# Minibinder substitutions against a Vibrionaceae MarR family regulator

The target is a DNA-binding MarR family transcriptional regulator from Vibrionaceae, possibly a single domain of it.

Target sequence: MFVCGVMQRMYRNRAQAELSRQNLMTLEMASALVALEEFQPMSQQALADAVCTERSVAKRMVDNLEKRGFVKVSKNATNQRLKMLSMTEGGTEALNKVHQIMTNLHKEFFACLSESEAAEFFRLVRKLTFGNHGH

Starting binder sequence: SRERELLKRLAQFLIDIYLSSPISSGSPEGKEVARRFARRRIEVMMQSSDFSDEEFLRRMDEVFEQFERDVEEYRRRRQ

A model of the two together, with the target as the first chain:
């Protein structure tokens, strides 16, 4: 188990380093934009749930995304006390760059494996992660 | 338990890797496969406070299973 945790940390650290080098965003901010891409407009609580984080952390993340011009806030048409989050054109452009970076990172990180080895690795990790629940 | 918490972290690792896979940056069809995976994953995450750890892992397994089927169908169509 701890070997998989080390690999997860290595992958995440490389991803965060490259995103920071390009002055884009954190991985957490990128995850929020992915959720918005699929489900915008979203409340802040729905976004927090989607990225599996606490409300206070989500609020800070949203404030940062808004400050960078990636997200805009509007009022819910049915409940004006509820703030709704949507991605801006600038956010969409930034997320596209993130996708390109992450795809290149994936290729580099798994370059030591053949296509068949990578496929088997993913199958086995999925099986260990999900295939034994309830045992 | 501690083992279950580690498994949740591994689940997130697989999600991050699958969303980063070359399938997501390829053709418009490959991007659509990745978008369907992201949508299914996010739906489970948005409801996750209502689930036991076991139910969360079961639902997430179904998301990955469907993604693998979608990827296989995509690859088959390109051959």

Nothing here comes from measurement; every structure and every effect on binding is predicted.

## The faces of helices 1 and 2

Mutant 1 is I42L+F64Y, which the prediction makes far worse at holding the target than the starting binder, the first parent sequence. In the parent, I42 on helix 2 sits among target V34, A35, E38 and F39, and F64 on helix 3 lies against target R126 and F130. The mutant cannot be placed reliably, so it is unclear whether the altered branching or the added hydroxyl matters more. The parent stays.

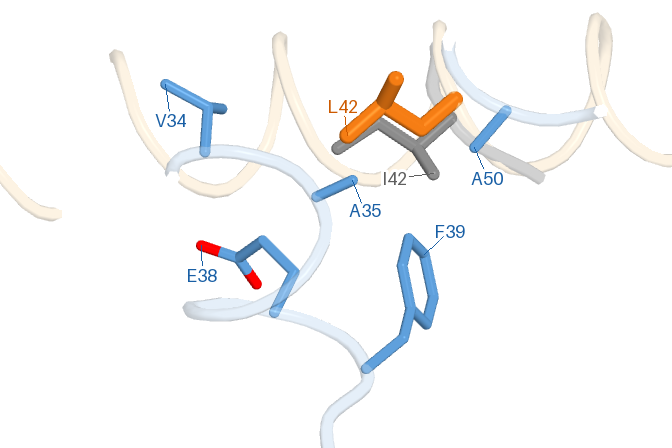
I42L with the old side chain in gray, the new one in orange, and target V34, A35, E38, F39 and A50 in blue. In every panel, a dashed line is a polar contact in that particular model; the description keeps to bonds found in a majority of the models.

Mutant 2, F13L+R41M+R58M, has worse predicted binding than the parent sequence and is dropped. On helix 1, F13 spans target M7, Q8 and Y11, whereas leucine reaches only Q8. Neither methionine finds a lasting partner. Binder I17 also loses target F122, although binder D16 gains a salt bridge to target R12. Reduced packing along helix 1 is a plausible cause.

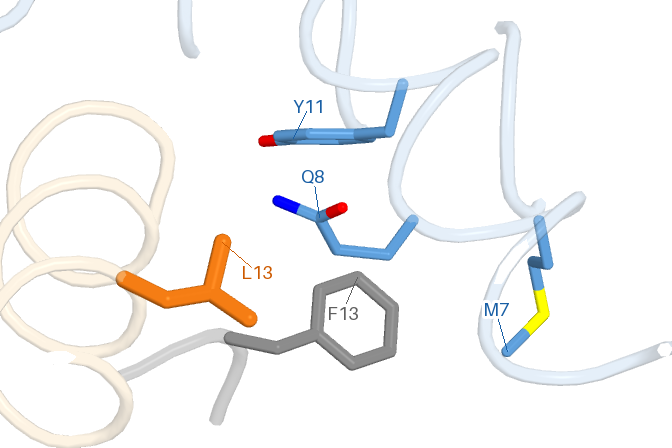
F13L beside target M7, Q8 and Y11.

In mutant 3, L7K+L10P+P22S is predicted to harm binding. Position 7 gives up a faint contact with target T129, position 10 trades target M1 and C4 for Q8, and position 22 lets go of target H106 and K107. A proline at 10 may also distort helix 1, since it cannot donate a backbone hydrogen bond. The parent sequence is unchanged.

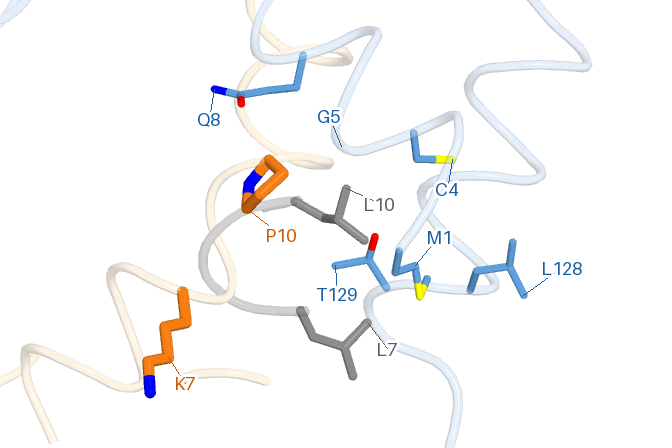
L10P and L7K with target M1, C4, Q8 and T129.

For mutant 4, R39A+R41Q+E68R, computed binding is far lower, and the set is discarded. In the parent sequence, R39 rests against target E38 and F39, R41 grazes target A50, and E68 forms a salt bridge with target R126. No dependable complex emerges for the mutant. Alanine probably removes useful packing, while arginine at 68 would bring like charges together.

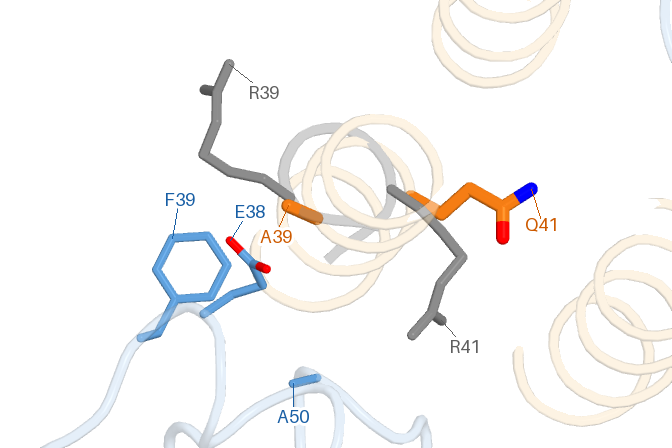
R39A and R41Q overlaid on the parent's pose, near target E38, F39 and A50.

Mutant 5 carries R39K+I42F and, according to the prediction, holds the target far less well. Lysine keeps the contacts with target E38 and F39. Phenylalanine retains target V34, A35 and F39 and exchanges E38 for A50, while helix 1 gains polar contacts. These modest changes do not explain so large a drop, though the ring may be too bulky for the site. Neither substitution is kept.

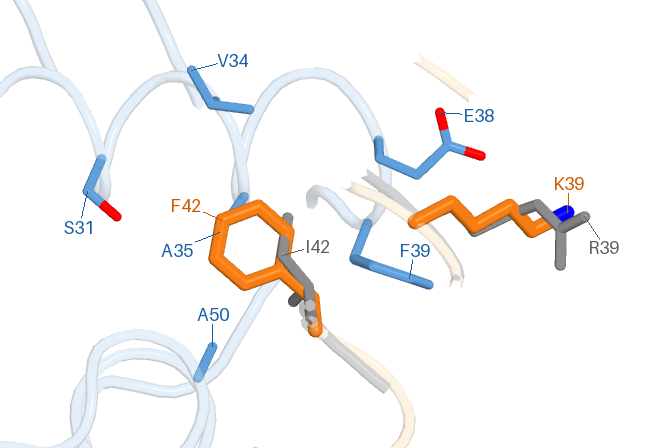
I42F and R39K among target V34, A35, E38, F39 and A50.

After L14H+R58L, mutant 6 has far worse modelled binding than the parent sequence, which stands. Binder L14 lies against target V125 and R126, while binder R58 has no regular partner. The mutant's placement is uncertain, but a polar ring replacing a hydrophobic interface residue is the likelier problem.

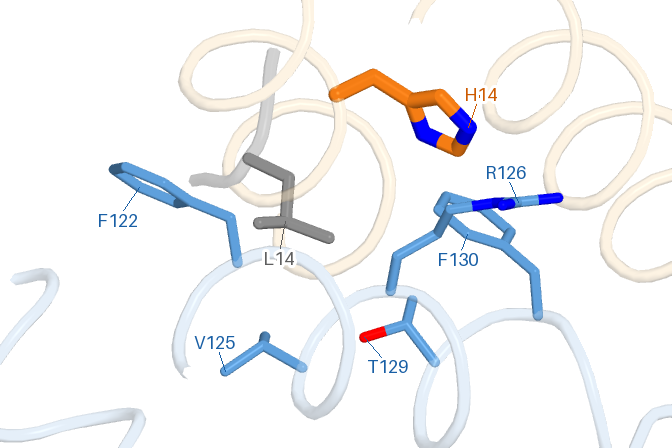
L14H superimposed on the parent's pose, with target F122, V125, R126 and F130.

In mutant 7, I17H+I42V+M45I is very harmful to predicted binding. The parent sequence sets I17 against target Y11, F110 and F122, I42 against the patch around target A35, and M45 against target A50 and C52. The mutant has no convincing bound arrangement. Changing polarity, size and branching together may disturb both helices' packing, and none of the changes is retained.

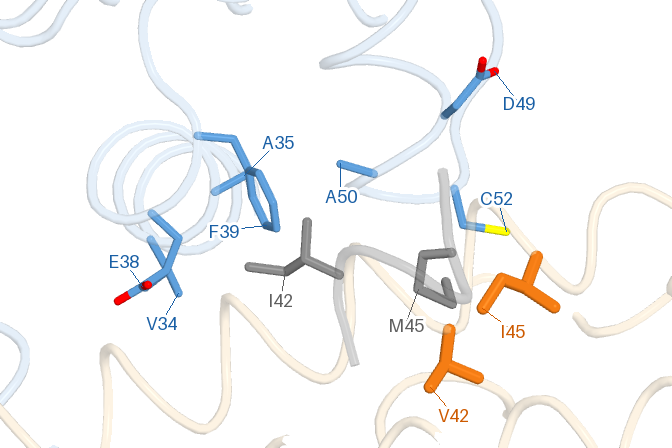
I42V and M45I on the parent's pose, near target V34, A35, F39, A50 and C52.

For mutant 8, A11L+F13H, expected binding is far lower. In the parent sequence, the small A11 meets target F130 and F13 covers target M7, Q8 and Y11. Leucine could crowd the first site and histidine could be too polar for the second, but there is no trustworthy model to check this. The starting binder remains the parent.

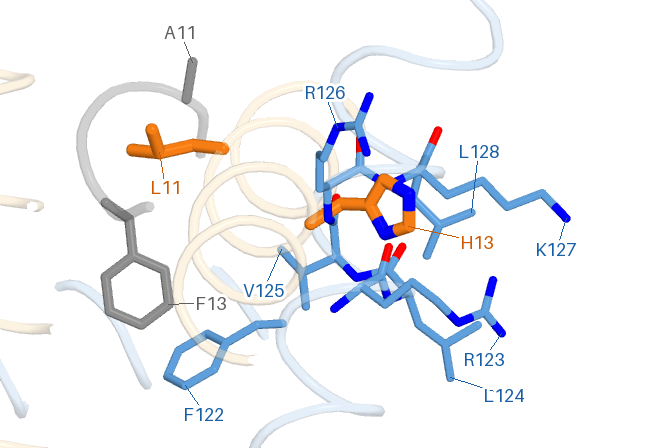
F13H and A11L overlaid on the parent's pose, with target residues F122 through L128.

## Helix 3 and the region around position 24

Mutant 9 is S24R+L57M+D61N, predicted to make the binder better at holding the target. S24 only brushes target T103, whereas arginine reaches target H99. On helix 3, methionine keeps target F130 and H133 and adds T129. Asparagine stays against target F130 and replaces the salt bridge to target R126 with a hydrogen bond. Binder L7 and R75 also pick up target H133 and E115, respectively. Longer side chains may extend the interface, though no substitution can be credited alone. This becomes the parent sequence.

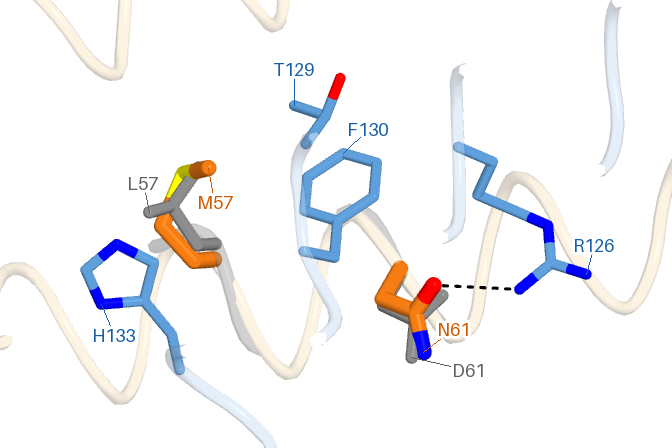
L57M and D61N against target R126, T129, F130 and H133.

Mutant 10, S20E+R24S+N61D, has far worse predicted binding than the new parent sequence and is set aside. It reverts the arginine that meets target H99 and the asparagine bonded to target R126, and puts a charge where S20 touches target M102. No reliable complex results. Since the starting binder docks with S24 and D61, the larger, charged E20 is the main suspect.

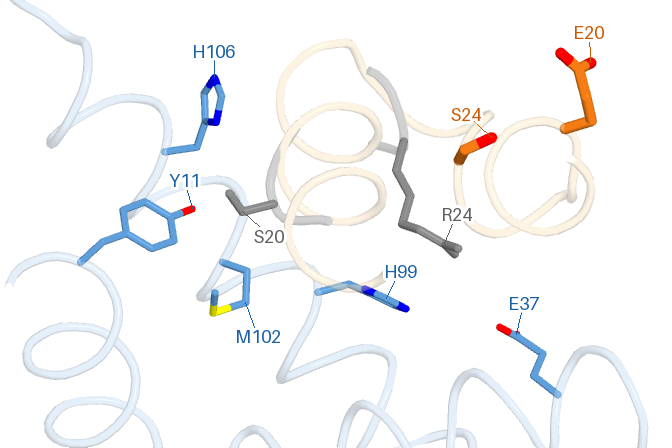
S20E and R24S on the parent's pose, with target Y11, E37, H99, M102 and H106.

In mutant 11, R24Q+M57Y is strongly detrimental to computed binding. Glutamine loses target H99 and only skims T103, while tyrosine keeps target F130 and H133 but loses T129. The binder shifts, and its L7 and R35 come away from target H133 and E38. This suggests that the reach of R24, the flexibility of M57 or both are useful, and both stay.

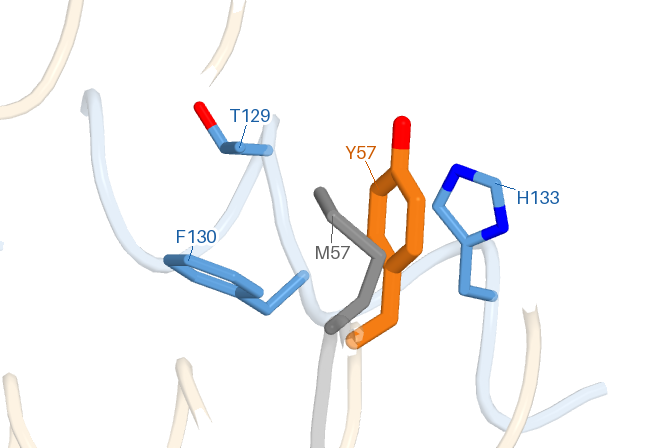
M57Y beside target T129, F130 and H133.

For mutant 12, K8F+E65Q+R75N, predicted binding is far lower. In the parent sequence, K8 touches target C52, and E65 and R75 form salt bridges with target R126 and E115. Neutral amides cannot preserve those charge pairs, which may loosen helix 3, but the mutant's position is too uncertain to read new contacts. Mutant 9 remains the parent.

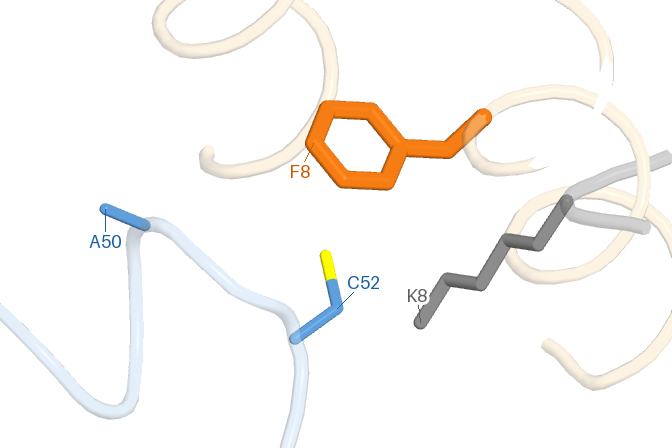
K8F near target A50 and C52.

## The middle of helix 1

Mutant 13 carries L10Q+Y18A, and the prediction has it holding the target better. L10 by now only grazes target T129, and Y18 lies against target F122; neither replacement makes a lasting contact. The contacts therefore do not explain the gain. Binder F13 and I17 are also disengaged in this model, so the pair may favor an arrangement that relies less on the middle of helix 1. This mutant is the new parent sequence.

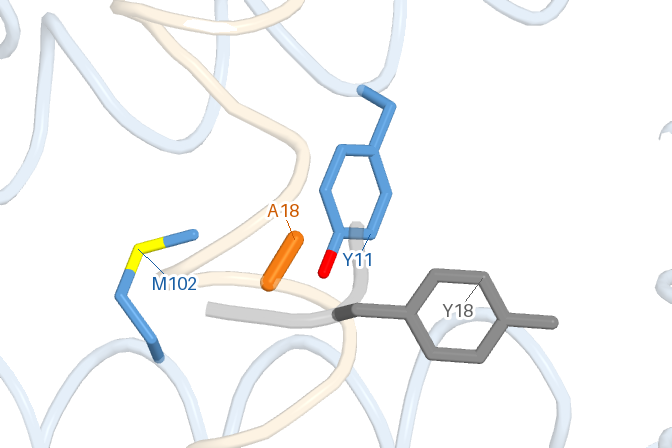
Y18A with the old binder laid onto the new pose, near target Y11 and M102.

After D16E+F37L+D53V, mutant 14 has far worse modelled binding than the parent sequence and is dropped. None of the original residues steadily touches the target. Glutamate now reaches target Y11 and H106, while positions 37 and 53 stay clear. Elsewhere, binder P22 loses target T103, and binder R24 loses its bonds to target E37 and H99. New helix 1 contacts evidently do not guarantee improvement, and F37L might also affect the binder's own fold.

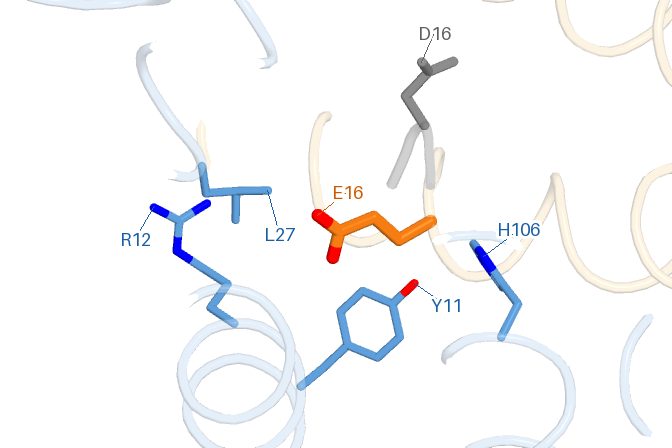
D16E with the old binder superimposed on the new pose, among target Y11, R12, L27 and H106.

In mutant 15, Q12F+I17H+E65D is predicted to be very harmful to binding. Position 12 loses faint contacts with target S31 and V51, and the previously free position 17 just brushes target H106. Aspartate at 65 keeps the salt bridge to target R126 but lacks glutamate's packing. The binder moves, separating its P22 from target T103 and its R24 from target E37 and H99, which may contribute. The parent sequence stands.

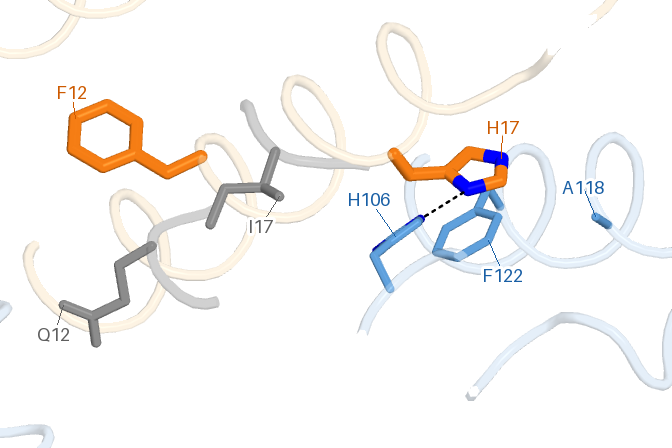
I17H and Q12F with the old binder on the new pose, alongside target H106, A118 and F122.

For mutant 16, F13N+A38M+D53H, computed binding is far lower. Previously unengaged positions 13 and 53 now meet target Q8 and, faintly, H133. Methionine skims target V34, where alanine skims both V34 and E38. The binder shifts, its P22 leaves target T103 and H106, and its R24 loses the salt bridge to target E37. The new contacts seem poor compensation, and the set is discarded.

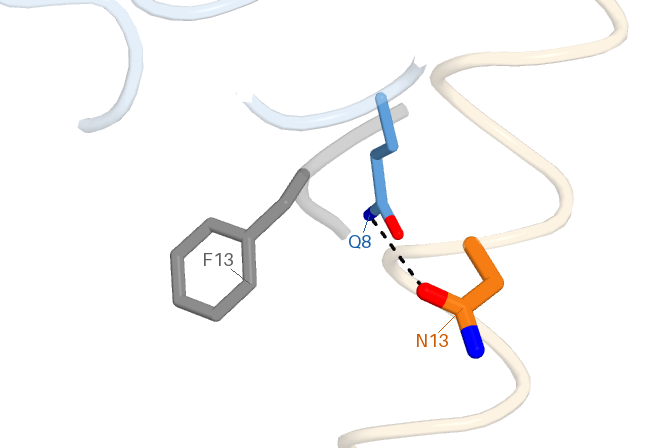
F13N with the old binder overlaid on the new pose, beside target Q8.

## Contacts near target C52, R126 and E38

Mutant 17 is E5W+D16E+E68D, predicted to be no better or worse at holding the target. Tryptophan firms up a faint contact with target C52. Aspartate at 68 keeps the salt bridge to target R126 but loses packing against R123 and R126. The pose changes, costing binder P22 its contact with target T103 and binder R24 its bridge to target E37, while binder R9 gains target C52 and binder F13 gains target A30 and S31. Gains may offset losses here, and D16E is apparently not damaging in every setting. The parent sequence is retained.

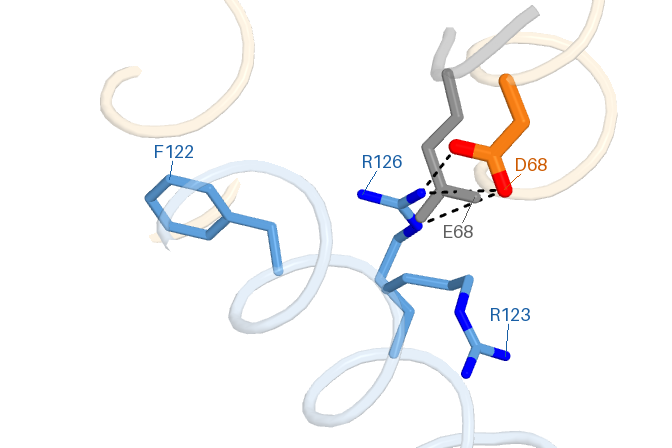
E68D near target F122, R123 and R126.

Mutant 18, F13I+S21H+R35Y, has far worse expected binding than the parent sequence and is not kept. In the parent, F13 is free of the target and S21 only grazes target T103. R35, however, hydrogen-bonds to the backbone of target E37 and forms a salt bridge with target E38. The mutant cannot be positioned with confidence; losing the positive charge beside this acidic patch is a reasonable but unisolated explanation.

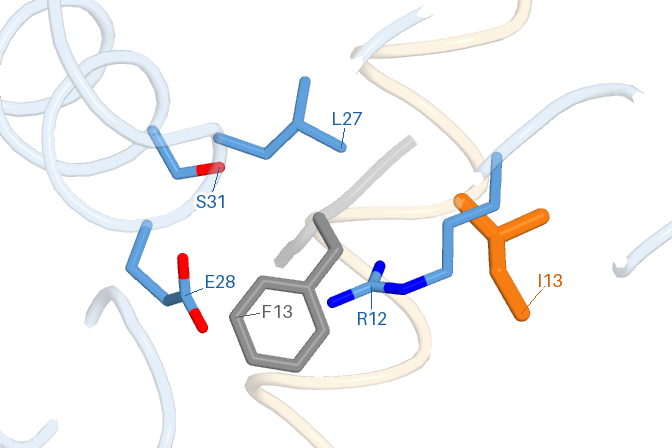
F13I laid onto the parent's pose, with target R12, L27, E28 and S31.

## The interface as a whole

The best design overall is mutant 13, which carries L10Q+Y18A+S24R+L57M+D61N. It is predicted to bind far better than the starting binder, and its interface is modelled with confidence.

Final binder sequence: SRERELLKRQAQFLIDIALSSPIRSGSPEGKEVARRFARRRIEVMMQSSDFSDEEFMRRMNEVFEQFERDVEEYRRRRQ

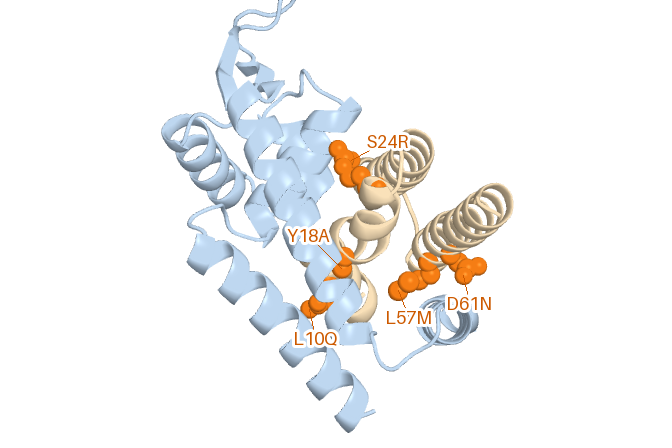
The whole final complex, with the target in pale blue, the binder in pale orange and side chains that differ from the start as orange spheres.

The predictions favor hydrophobic patches on helices 2 and 3, bordered by complementary charges. On helix 2, binder I42, M45 and M46 cover target V34, A35, F39, A50 and C52, while binder R35 and R39 pair with target E38. On helix 3, binder M57, M60 and F64 gather around target F130. Target R126 takes a hydrogen bond from binder N61 and salt bridges from binder E65 and E68, and target E115 pairs with binder R75.

Helix 1 contributes mainly through L7 and K8, against target T129 and C52, and through P22 and R24. Proline suits target T103 and H106, and the long, positive arginine reaches target E37 and H99. The best model needs no large hydrophobic residue at binder position 10 or 18.

Because every mutant combines substitutions, the cautions are inferences. The predictions favor keeping isoleucine at binder position 42, as mutants with leucine, valine or phenylalanine there all fare far worse. They argue against removing the charges at 35, 39, 65 and 75, reversing the charge at 68 or adding one at 20. They also disfavor histidine in the middle of helix 1, and changes that pull P22 and R24 off the target without adequate compensation.